Designing a nanobody against a SiaC family protein

An aspartate sits among isoleucines and a tyrosine on the strands that form this binding site, a negative charge in largely nonpolar surroundings. The target is a SiaC family regulatory phosphoprotein domain-containing protein from unclassified Candidatus Cloacimonadota, possibly just one domain of it. All structures and outcomes here are computed rather than measured, and real binding may differ.

Target sequence: MEPYILTATKYTPYIELDLNMGTLKIIGDSYPENALELYQPLFTKIDVYFAEKIQILDIYLQIDYLNTSSSKMLIDFFTKLSEYFDKGNQISAIWKYPEDDEDYREQCMMFLEEAHFPYQLVGSAY

Starting nanobody: QVQLVESGGGLVQAGGSLRLSCAASGSIESIFRRGWYRQAPGKQRELVAAISFGGATVYADSVKGRFTLSRDNAKNTVYLQMNSLKPEDTAVYYCNVNTNDAYWGQGTQVTVSS

Modelled complex:
Amino acid sequence: MEPYILTATKYTPYIELDLNMGTLKIIGDSYPENALELYQPLFTKIDVYFAEKIQILDIYLQIDYLNTSSSKMLIDFFTKLSEYFDKGNQISAIWKYPEDDEDYREQCMMFLEEAHFPYQLVGSAY
Amino acid sequence: QVQLVESGGGLVQAGGSLRLSCAASGSIESIFRRGWYRQAPGKQRELVAAISFGGATVYADSVKGRFTLSRDNAKNTVYLQMNSLKPEDTAVYYCNVNTNDAYWGQGTQVTVSS
């Protein structure tokens, strides 16, 4: 099974979903004109992945900017991941953020505070 | 980057036991999951056992009750105790560490003779 890969653009992040490994990477800024078009194909693949049996998904996020539509998509995604976690799937997330940006750290926490799955918010020099 | 040192493979008769080990070093602070995969000839690489950063473990159905994954956090090492080995367990076993990238050991052959 080949990974699902979207290369980064100026306005959209790098996305890599490797279902053989159970990994998802989203790296870069996200302010597309059409967040649904960007994210819906990814979310559909993840829904299918969790549909038949208990699965593992490790999620790596390094996103410094999210426009309003991307934020809404990510909130909905995290809600759905929590539902999958509640069914017994092994889901975890690590979100790297610029270590000197406390306002952004708090914004990331707003996405994560309702998550049912284990997560880490990691400050890094980048 | 993450460096992996693995050991413990070999030839064993059916019903026997082996213990694999894998020590990780380097940039280990963002490890999601570590464990073992295996690949038999003509088959895709498959998960055998893994442990997440929160301590949750998972096992392939074919090895449940026979294989035990454990870790020693002080040594950054995971172990796979393989008991009641069967010929169908014959494969190259790979240590795996997941961070924002996947890291793999060189693989160790496990051969279970009948």
């Amino acid at each position: 099974m080949e990974p699902y890969i979207l290369t980064a653009t100026k306005y959209t992040p790098y996305i890599e979903l490797d279902l053989n490994m159970g990994t998802l990477k989203i790296i870069g800024d996200s302010y597309p004109e059409n967040a649904l078009e960007l994210y819906q194909p990814l979310f559909t693949k993840i829904d299918v992945y969790f549909a038949e049996k208990i699965q593992i998904l490790d999620i790596y996020l390094q996103i410094d900017y999210l426009n309003t539509s991307s934020s809404k998509m990510l909130i909905d995604f995290f809600t759905k991941l929590s539902e999958y976690f509640d069914k017994g799937n092994q889901i975890s997330a690590i979100w790297k953020y610029p270590e000197d940006d406390e306002d952004y750290r708090e914004q990331c926490m707003m996405f994560l505070e309702e998550a049912h799955f284990p997560y880490q918010l990691v400050g890094s020099a980048y | 980057q993450v460096q992996l040192v693995e050991s413990g493979g070999g030839l064993v008769q059916a019903g026997g036991s082996l213990r694999l080990s894998c020590a990780a070093s380097g940039s280990i602070e963002s490890i999601f999951r570590r464990g073992w995969y295996r690949q038999a000839p003509g088959k895709q690489r498959e998960l055998v056992a893994a442990i997440s950063f929160g301590g949750a473990t998972v096992y392939a159905d074919s090895v449940k009750g026979r294989f035990t994954l454990s870790r020693d956090n002080a040594k950054n090492t995971v172990y796979l105790q393989m008991n009641s080995l069967k010929p169908e367990d014959t494969a190259v076993y790979y240590c795996n560490v997941n961070t924002n990238d996947a890291y793999w050991g060189q693989g160790t052959q496990v051969t279970v003779s009948s």

Residues are numbered sequentially along each chain, not by an antibody scheme. The aspartate is target D58, which initially forms a salt bridge with binder R33. Each variant is made from the best design so far and compared with it.

Variant 1. D101R reverses the charge of a CDR3 residue that forms a salt bridge with target K25. The variant ranks higher, and R101 is carried forward. The arginine only grazes K25, but binder R33 gains a hydrogen bond to the target's G22 backbone, and binder F32 gains packing on T23 and K25. A few other contacts are lost. The bridge appears dispensable, and the benefit may come from how CDR1 settles.

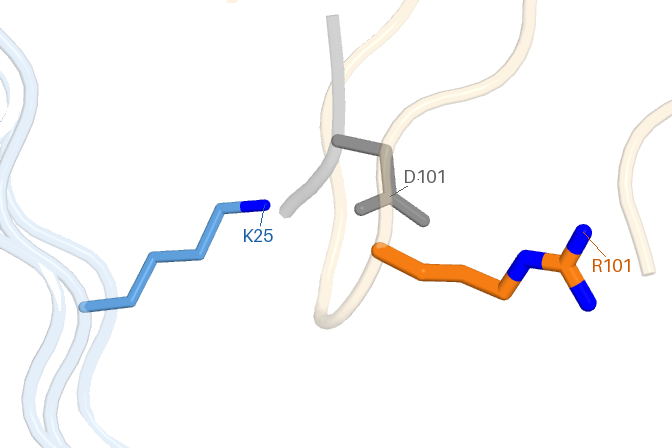
D101R beside target K25, with the old side chain in gray, the new one in orange and target residues in blue. In every panel, a dashed line is a polar contact in that particular model; the text goes by what most predictions agree on, which may be fewer bonds.

Variant 2. E29R/T57S changes a CDR1 glutamate that brushes target V122 and a CDR2 threonine at the fringe of target I56 and Q90. Computed binding goes down sharply. Both new residues remain peripheral, while binder R33 loses its G22 hydrogen bond and T23 packing. An indirect disturbance is plausible, but neither swap can be singled out.

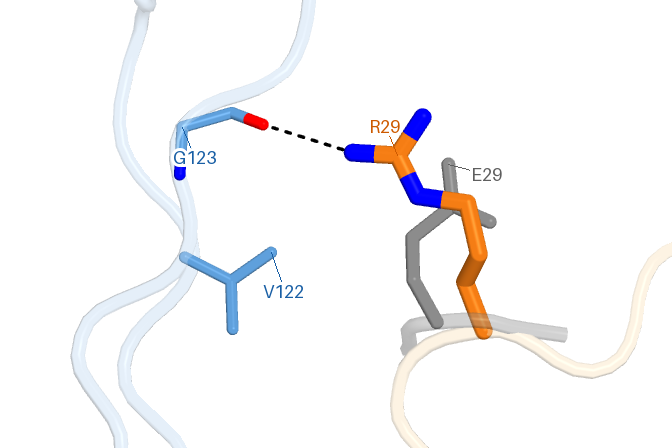
E29R with target V122 and G123.

Variant 3. F53Y adds a hydroxyl to the CDR2 ring lying against target S92, A93, I94, Y119 and Q120. It scores below the best design so far. The pose shifts, and the tyrosine keeps only a slight contact with Q120. The patch probably has no comfortable place for a hydroxyl, which needs room and a hydrogen-bonding partner.

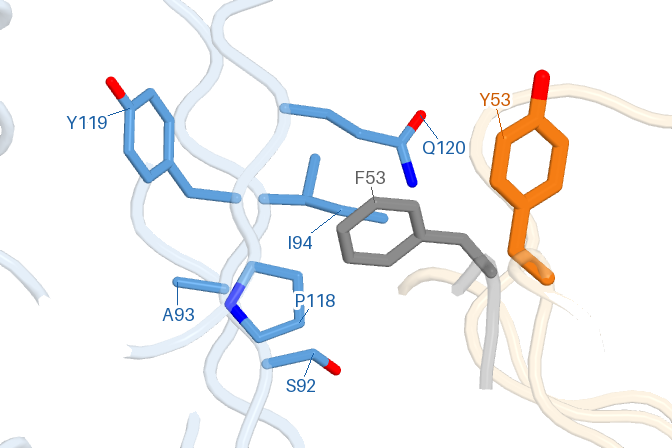
F53Y with target S92, A93, I94 and P118 to Q120.

Variant 4. R33S/N100F alters two loops. In CDR1, R33 bridges to target D58, packs against T23 and hydrogen bonds to the M21 and G22 backbone; in CDR3, N100 rests on target Y60. The pair is predicted to impair binding severely, and the model cannot place the nanobody with confidence. Serine lacks arginine's reach and charge, a likely cost, although the added phenylalanine may also contribute.

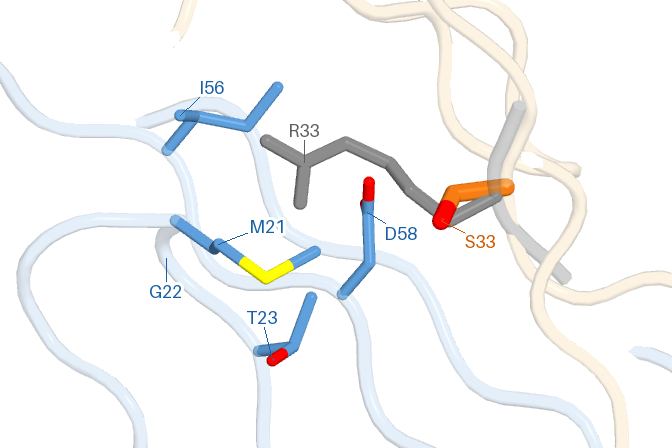
R33S, laid onto the earlier design's pose, with target M21, G22, T23, I56 and D58.

Variant 5. S52N enlarges a CDR2 residue in marginal contact with target D58 and S92. The ranking is about the same, and serine stays. In a shifted pose, the asparagine skims target Q90, I91, S92 and P118 without gripping any of them. Gains and losses in CDR1 seem to cancel.

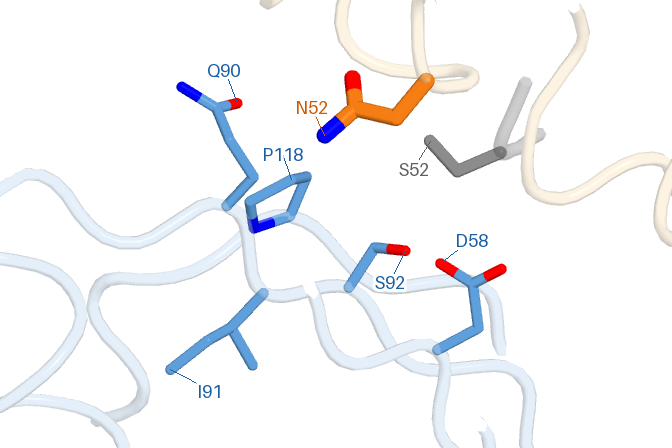
S52N with target D58, Q90, I91, S92 and P118.

Variant 6. R33T/S52N repeats that swap and also replaces the arginine linking target D58 to the M21 and G22 backbone. The modelled interface deteriorates greatly. Binder N52 now hydrogen bonds to D58, but T33 hardly reaches the target. Because S52N alone is neutral, the loss of arginine is the likely cause. An uncharged hydrogen bond to D58 seems a poor substitute for its network.

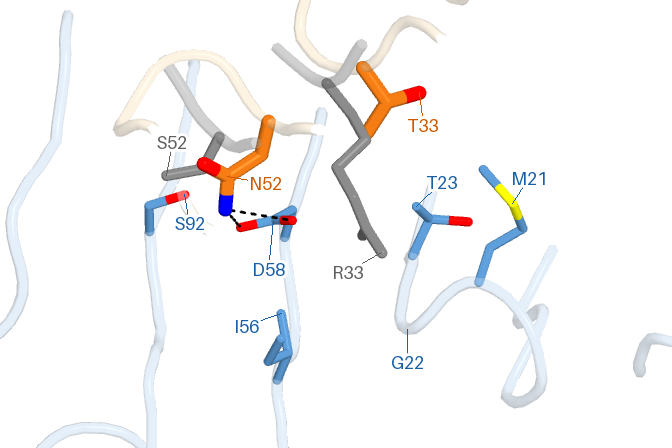
R33T/S52N with target M21, G22, T23, I56, D58 and S92.

Variant 7. S30Y/F32P changes two CDR1 residues. S30 lightly contacts target Y60, I94, K96 and V122, while F32 spreads across T23, K25, D58, I59, Y60 and I94. This variant ranks much lower. The tyrosine packs against I94 and V122, and binder E29 gains a salt bridge to K96, but the proline makes no lasting contact. Losing the broad ring may outweigh these gains, though the swaps are not tested separately.

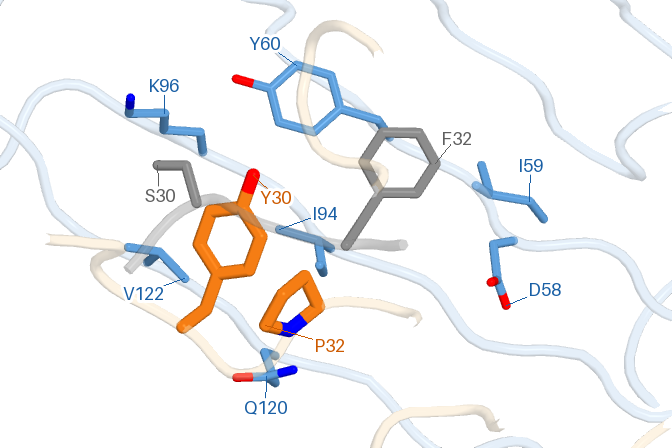
S30Y/F32P with target D58, I59, Y60, I94, K96, Q120 and V122.

Variant 8. N100D puts a negative charge on the CDR3 residue resting against target Y60. Computed binding goes up, and D100 joins R101 in the best design so far. The aspartate packs on Y60 just as the asparagine does, so contacts do not explain the gain. Attraction to nearby target K25 is possible, but no salt bridge appears.

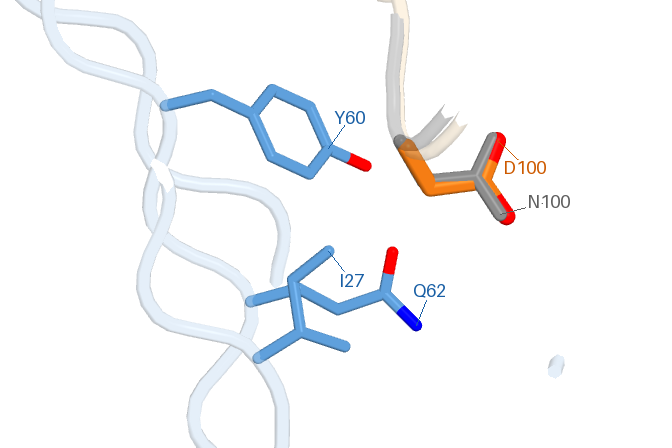
N100D with target I27, Y60 and Q62.

Variant 9. D100F replaces that aspartate, still against target Y60, with an aromatic ring. The result scores far below its parent. F100 packs on target I27 and Y60, and its backbone hydrogen bonds to K25. However, binder F32 leaves T23 and K25 for I59 and S92, and binder R33 loses its bond to G22. Despite the added local contact, this position seems better suited to a small polar residue.

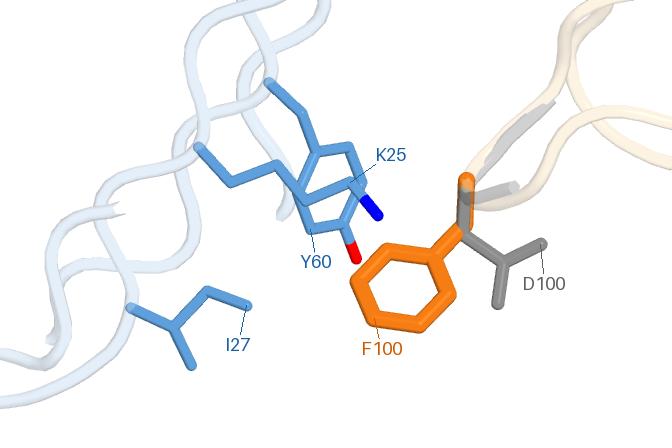
D100F with target K25, I27 and Y60, the old binder laid onto the new pose.

Variant 10. F32V shrinks the CDR1 side chain covering target T23, K25, D58, Y60 and I94. The modelled interface deteriorates markedly. Valine keeps D58, Y60 and I94 but does not pack on the other two, and binder R33 also comes off T23. A short, branched side chain probably cannot cover this stretch of strands as a flat ring does.

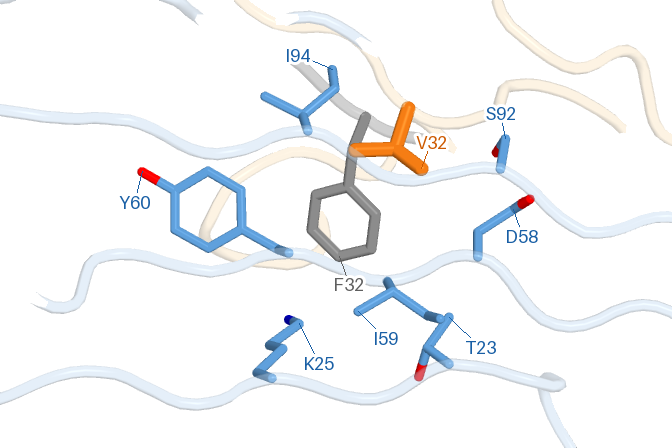
F32V with target T23, K25, D58, I59, Y60, S92 and I94.

Variant 11. T57L makes a CDR2 residue that grazes target I56 larger and more hydrophobic. Computed binding is essentially unchanged, and threonine is retained. Leucine makes the same faint contact, suggesting that this position lies too far out for extra nonpolar surface to matter.

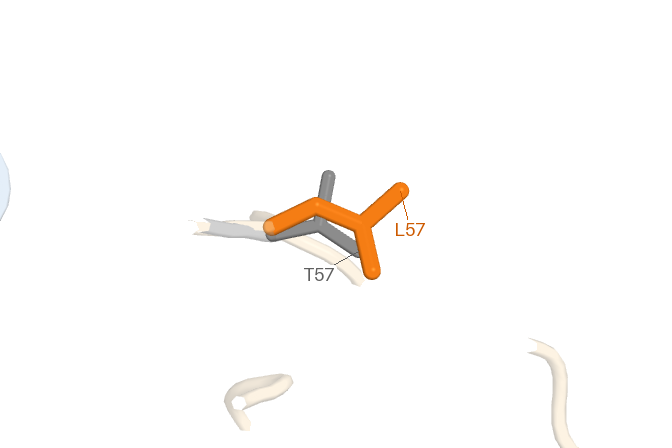
T57L, with no target residue close enough to be drawn.

Variant 12. F32L tries a longer aliphatic side chain than valine in place of the ring on target T23, K25, D58, Y60 and I94. It ranks lower, though the drop is smaller than with valine. Leucine packs against D58, I59 and I94 but gives up T23, K25 and Y60. Its extra bulk may fill part of the space without matching the ring's shape.

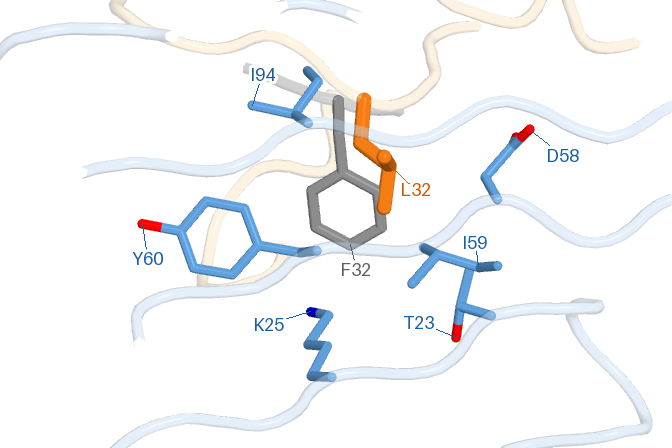
F32L with target T23, K25, D58, I59, Y60 and I94.

Variant 13. S52I/N98Q changes the CDR2 serine at the edge of target D58 and S92, along with a CDR3 asparagine hydrogen bonded to target K25. Together they are predicted to improve binding, and both are kept. The pose shifts, with I52 packing on target Q90 and Q98 on target T23. Binder F32 trades T23 and K25 for I59 and A93. The larger side chains may support a better fit, but their separate contributions are unknown.

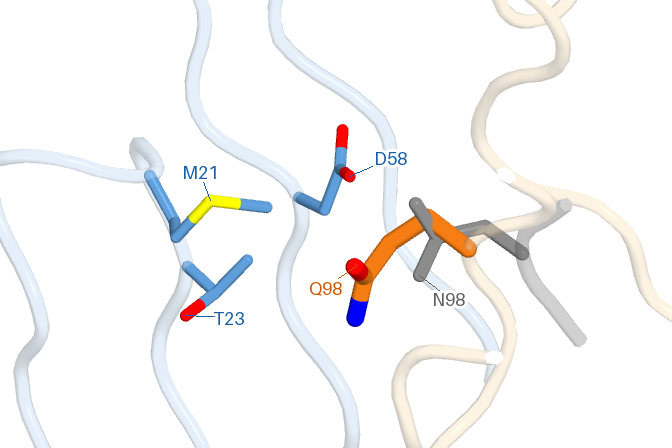
N98Q with target M21, T23 and D58, the old binder laid onto the new pose.

Variant 14. S30D/G54S replaces a CDR1 serine that now packs on target I94 and a CDR2 glycine with no consistent target contact. The pair scores above the best design so far, and both swaps are carried forward. D30 keeps the I94 contact and adds a salt bridge to target K96, while S54 stays clear of the target. The charge pair is a plausible explanation, although an effect of serine on loop shape cannot be excluded.

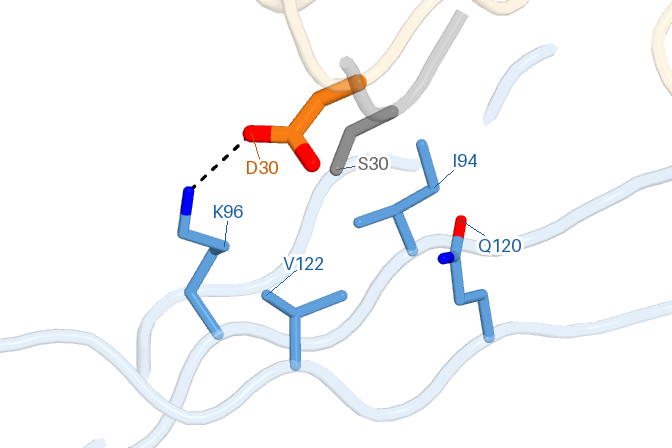
S30D with target I94, K96, Q120 and V122.

Variant 15. D30E/R33K preserves both charges in CDR1. D30 contacts target I94 and K96, and R33 engages D58, I56 and the M21 and G22 backbone. Computed binding goes down steeply. Both salt bridges survive, and E30 hydrogen bonds to target S124, but it no longer packs on I94, and K33 misses G22 and I56. Binder I52 and Q98 also lose their packing. Geometry seems to matter as well as charge, though either swap could be responsible.

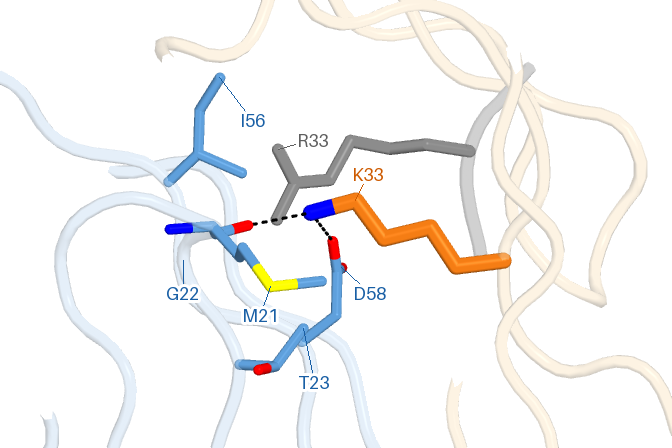
R33K with target M21, G22, T23, I56 and D58.

Variant 16. I28T/F32L changes a CDR1 isoleucine with no stable target contact and the ring now seated on target D58, I59, Y60, A93 and I94. The variant ranks far lower. T28 also stays off the target, and L32 loses Y60 and A93. Leucine's earlier result suggests that it accounts for some of the drop, and I28T may add to it by altering the loop.

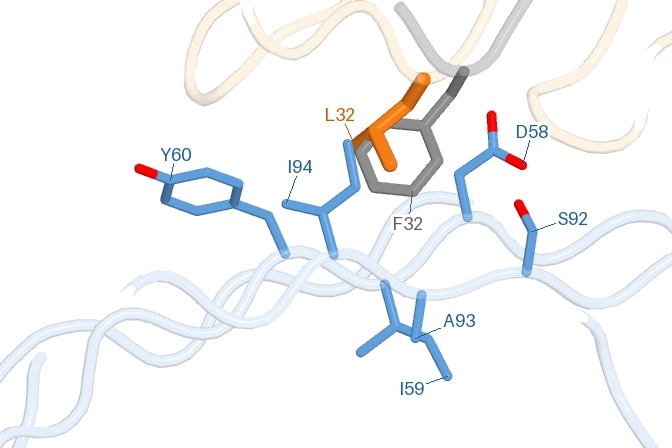
F32L with target D58, I59, Y60, S92, A93 and I94.

Variant 17. F53V shortens the CDR2 side chain packed against target S92, I94, P118 and Y119. The swap is predicted to impair binding substantially. Valine keeps only S92. Taken with the tyrosine result, this suggests that the patch needs a large side chain with a nonpolar tip.

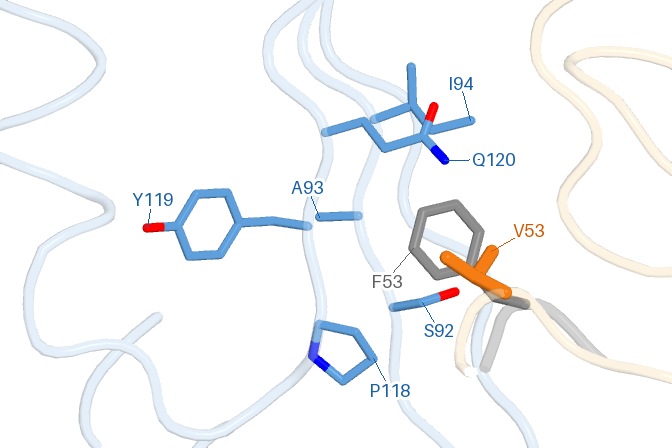
F53V with target S92, A93, I94 and P118 to Q120.

The best design overall is variant 14, which carries S30D/S52I/G54S/N98Q/N100D/D101R. It ranks far above the starting nanobody, and its interface is predicted with confidence.

Final nanobody: QVQLVESGGGLVQAGGSLRLSCAASGSIEDIFRRGWYRQAPGKQRELVAAIIFSGATVYADSVKGRFTLSRDNAKNTVYLQMNSLKPEDTAVYYCNVQTDRAYWGQGTQVTVSS

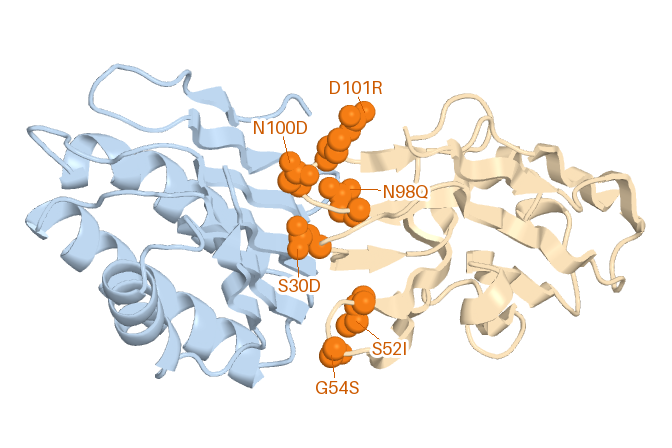
The final complex, with the target in pale blue, the binder in pale orange and side chains that differ from the start as orange spheres.

For this target, the predictions favor an interface built on three binder residues. Arginine at 33 pairs with target D58 while reaching the M21 and G22 backbone. Phenylalanine at 32 covers target D58 to Y60, A93 and I94, and phenylalanine at 53 lies on S92, I94, P118 and Y119.

Around this core, the model prefers aspartate at binder position 100, against target Y60, and arginine over aspartate at 101. Binder D30 facing target K96, I52 on Q90 and Q98 on T23 are also favored, though each is supported only as part of a pair of swaps. The binder's framework residues Y37 and W104 pack on target M21 and remain untested.

The predictions argue against smaller side chains at binder positions 32 and 53, a hydroxyl on the ring at 53, and phenylalanine at 100. Every variant lacking R33 also fares much worse, even with lysine in its place, although each carries a second swap. New contacts at the rim are not expected to make up for a weakened core.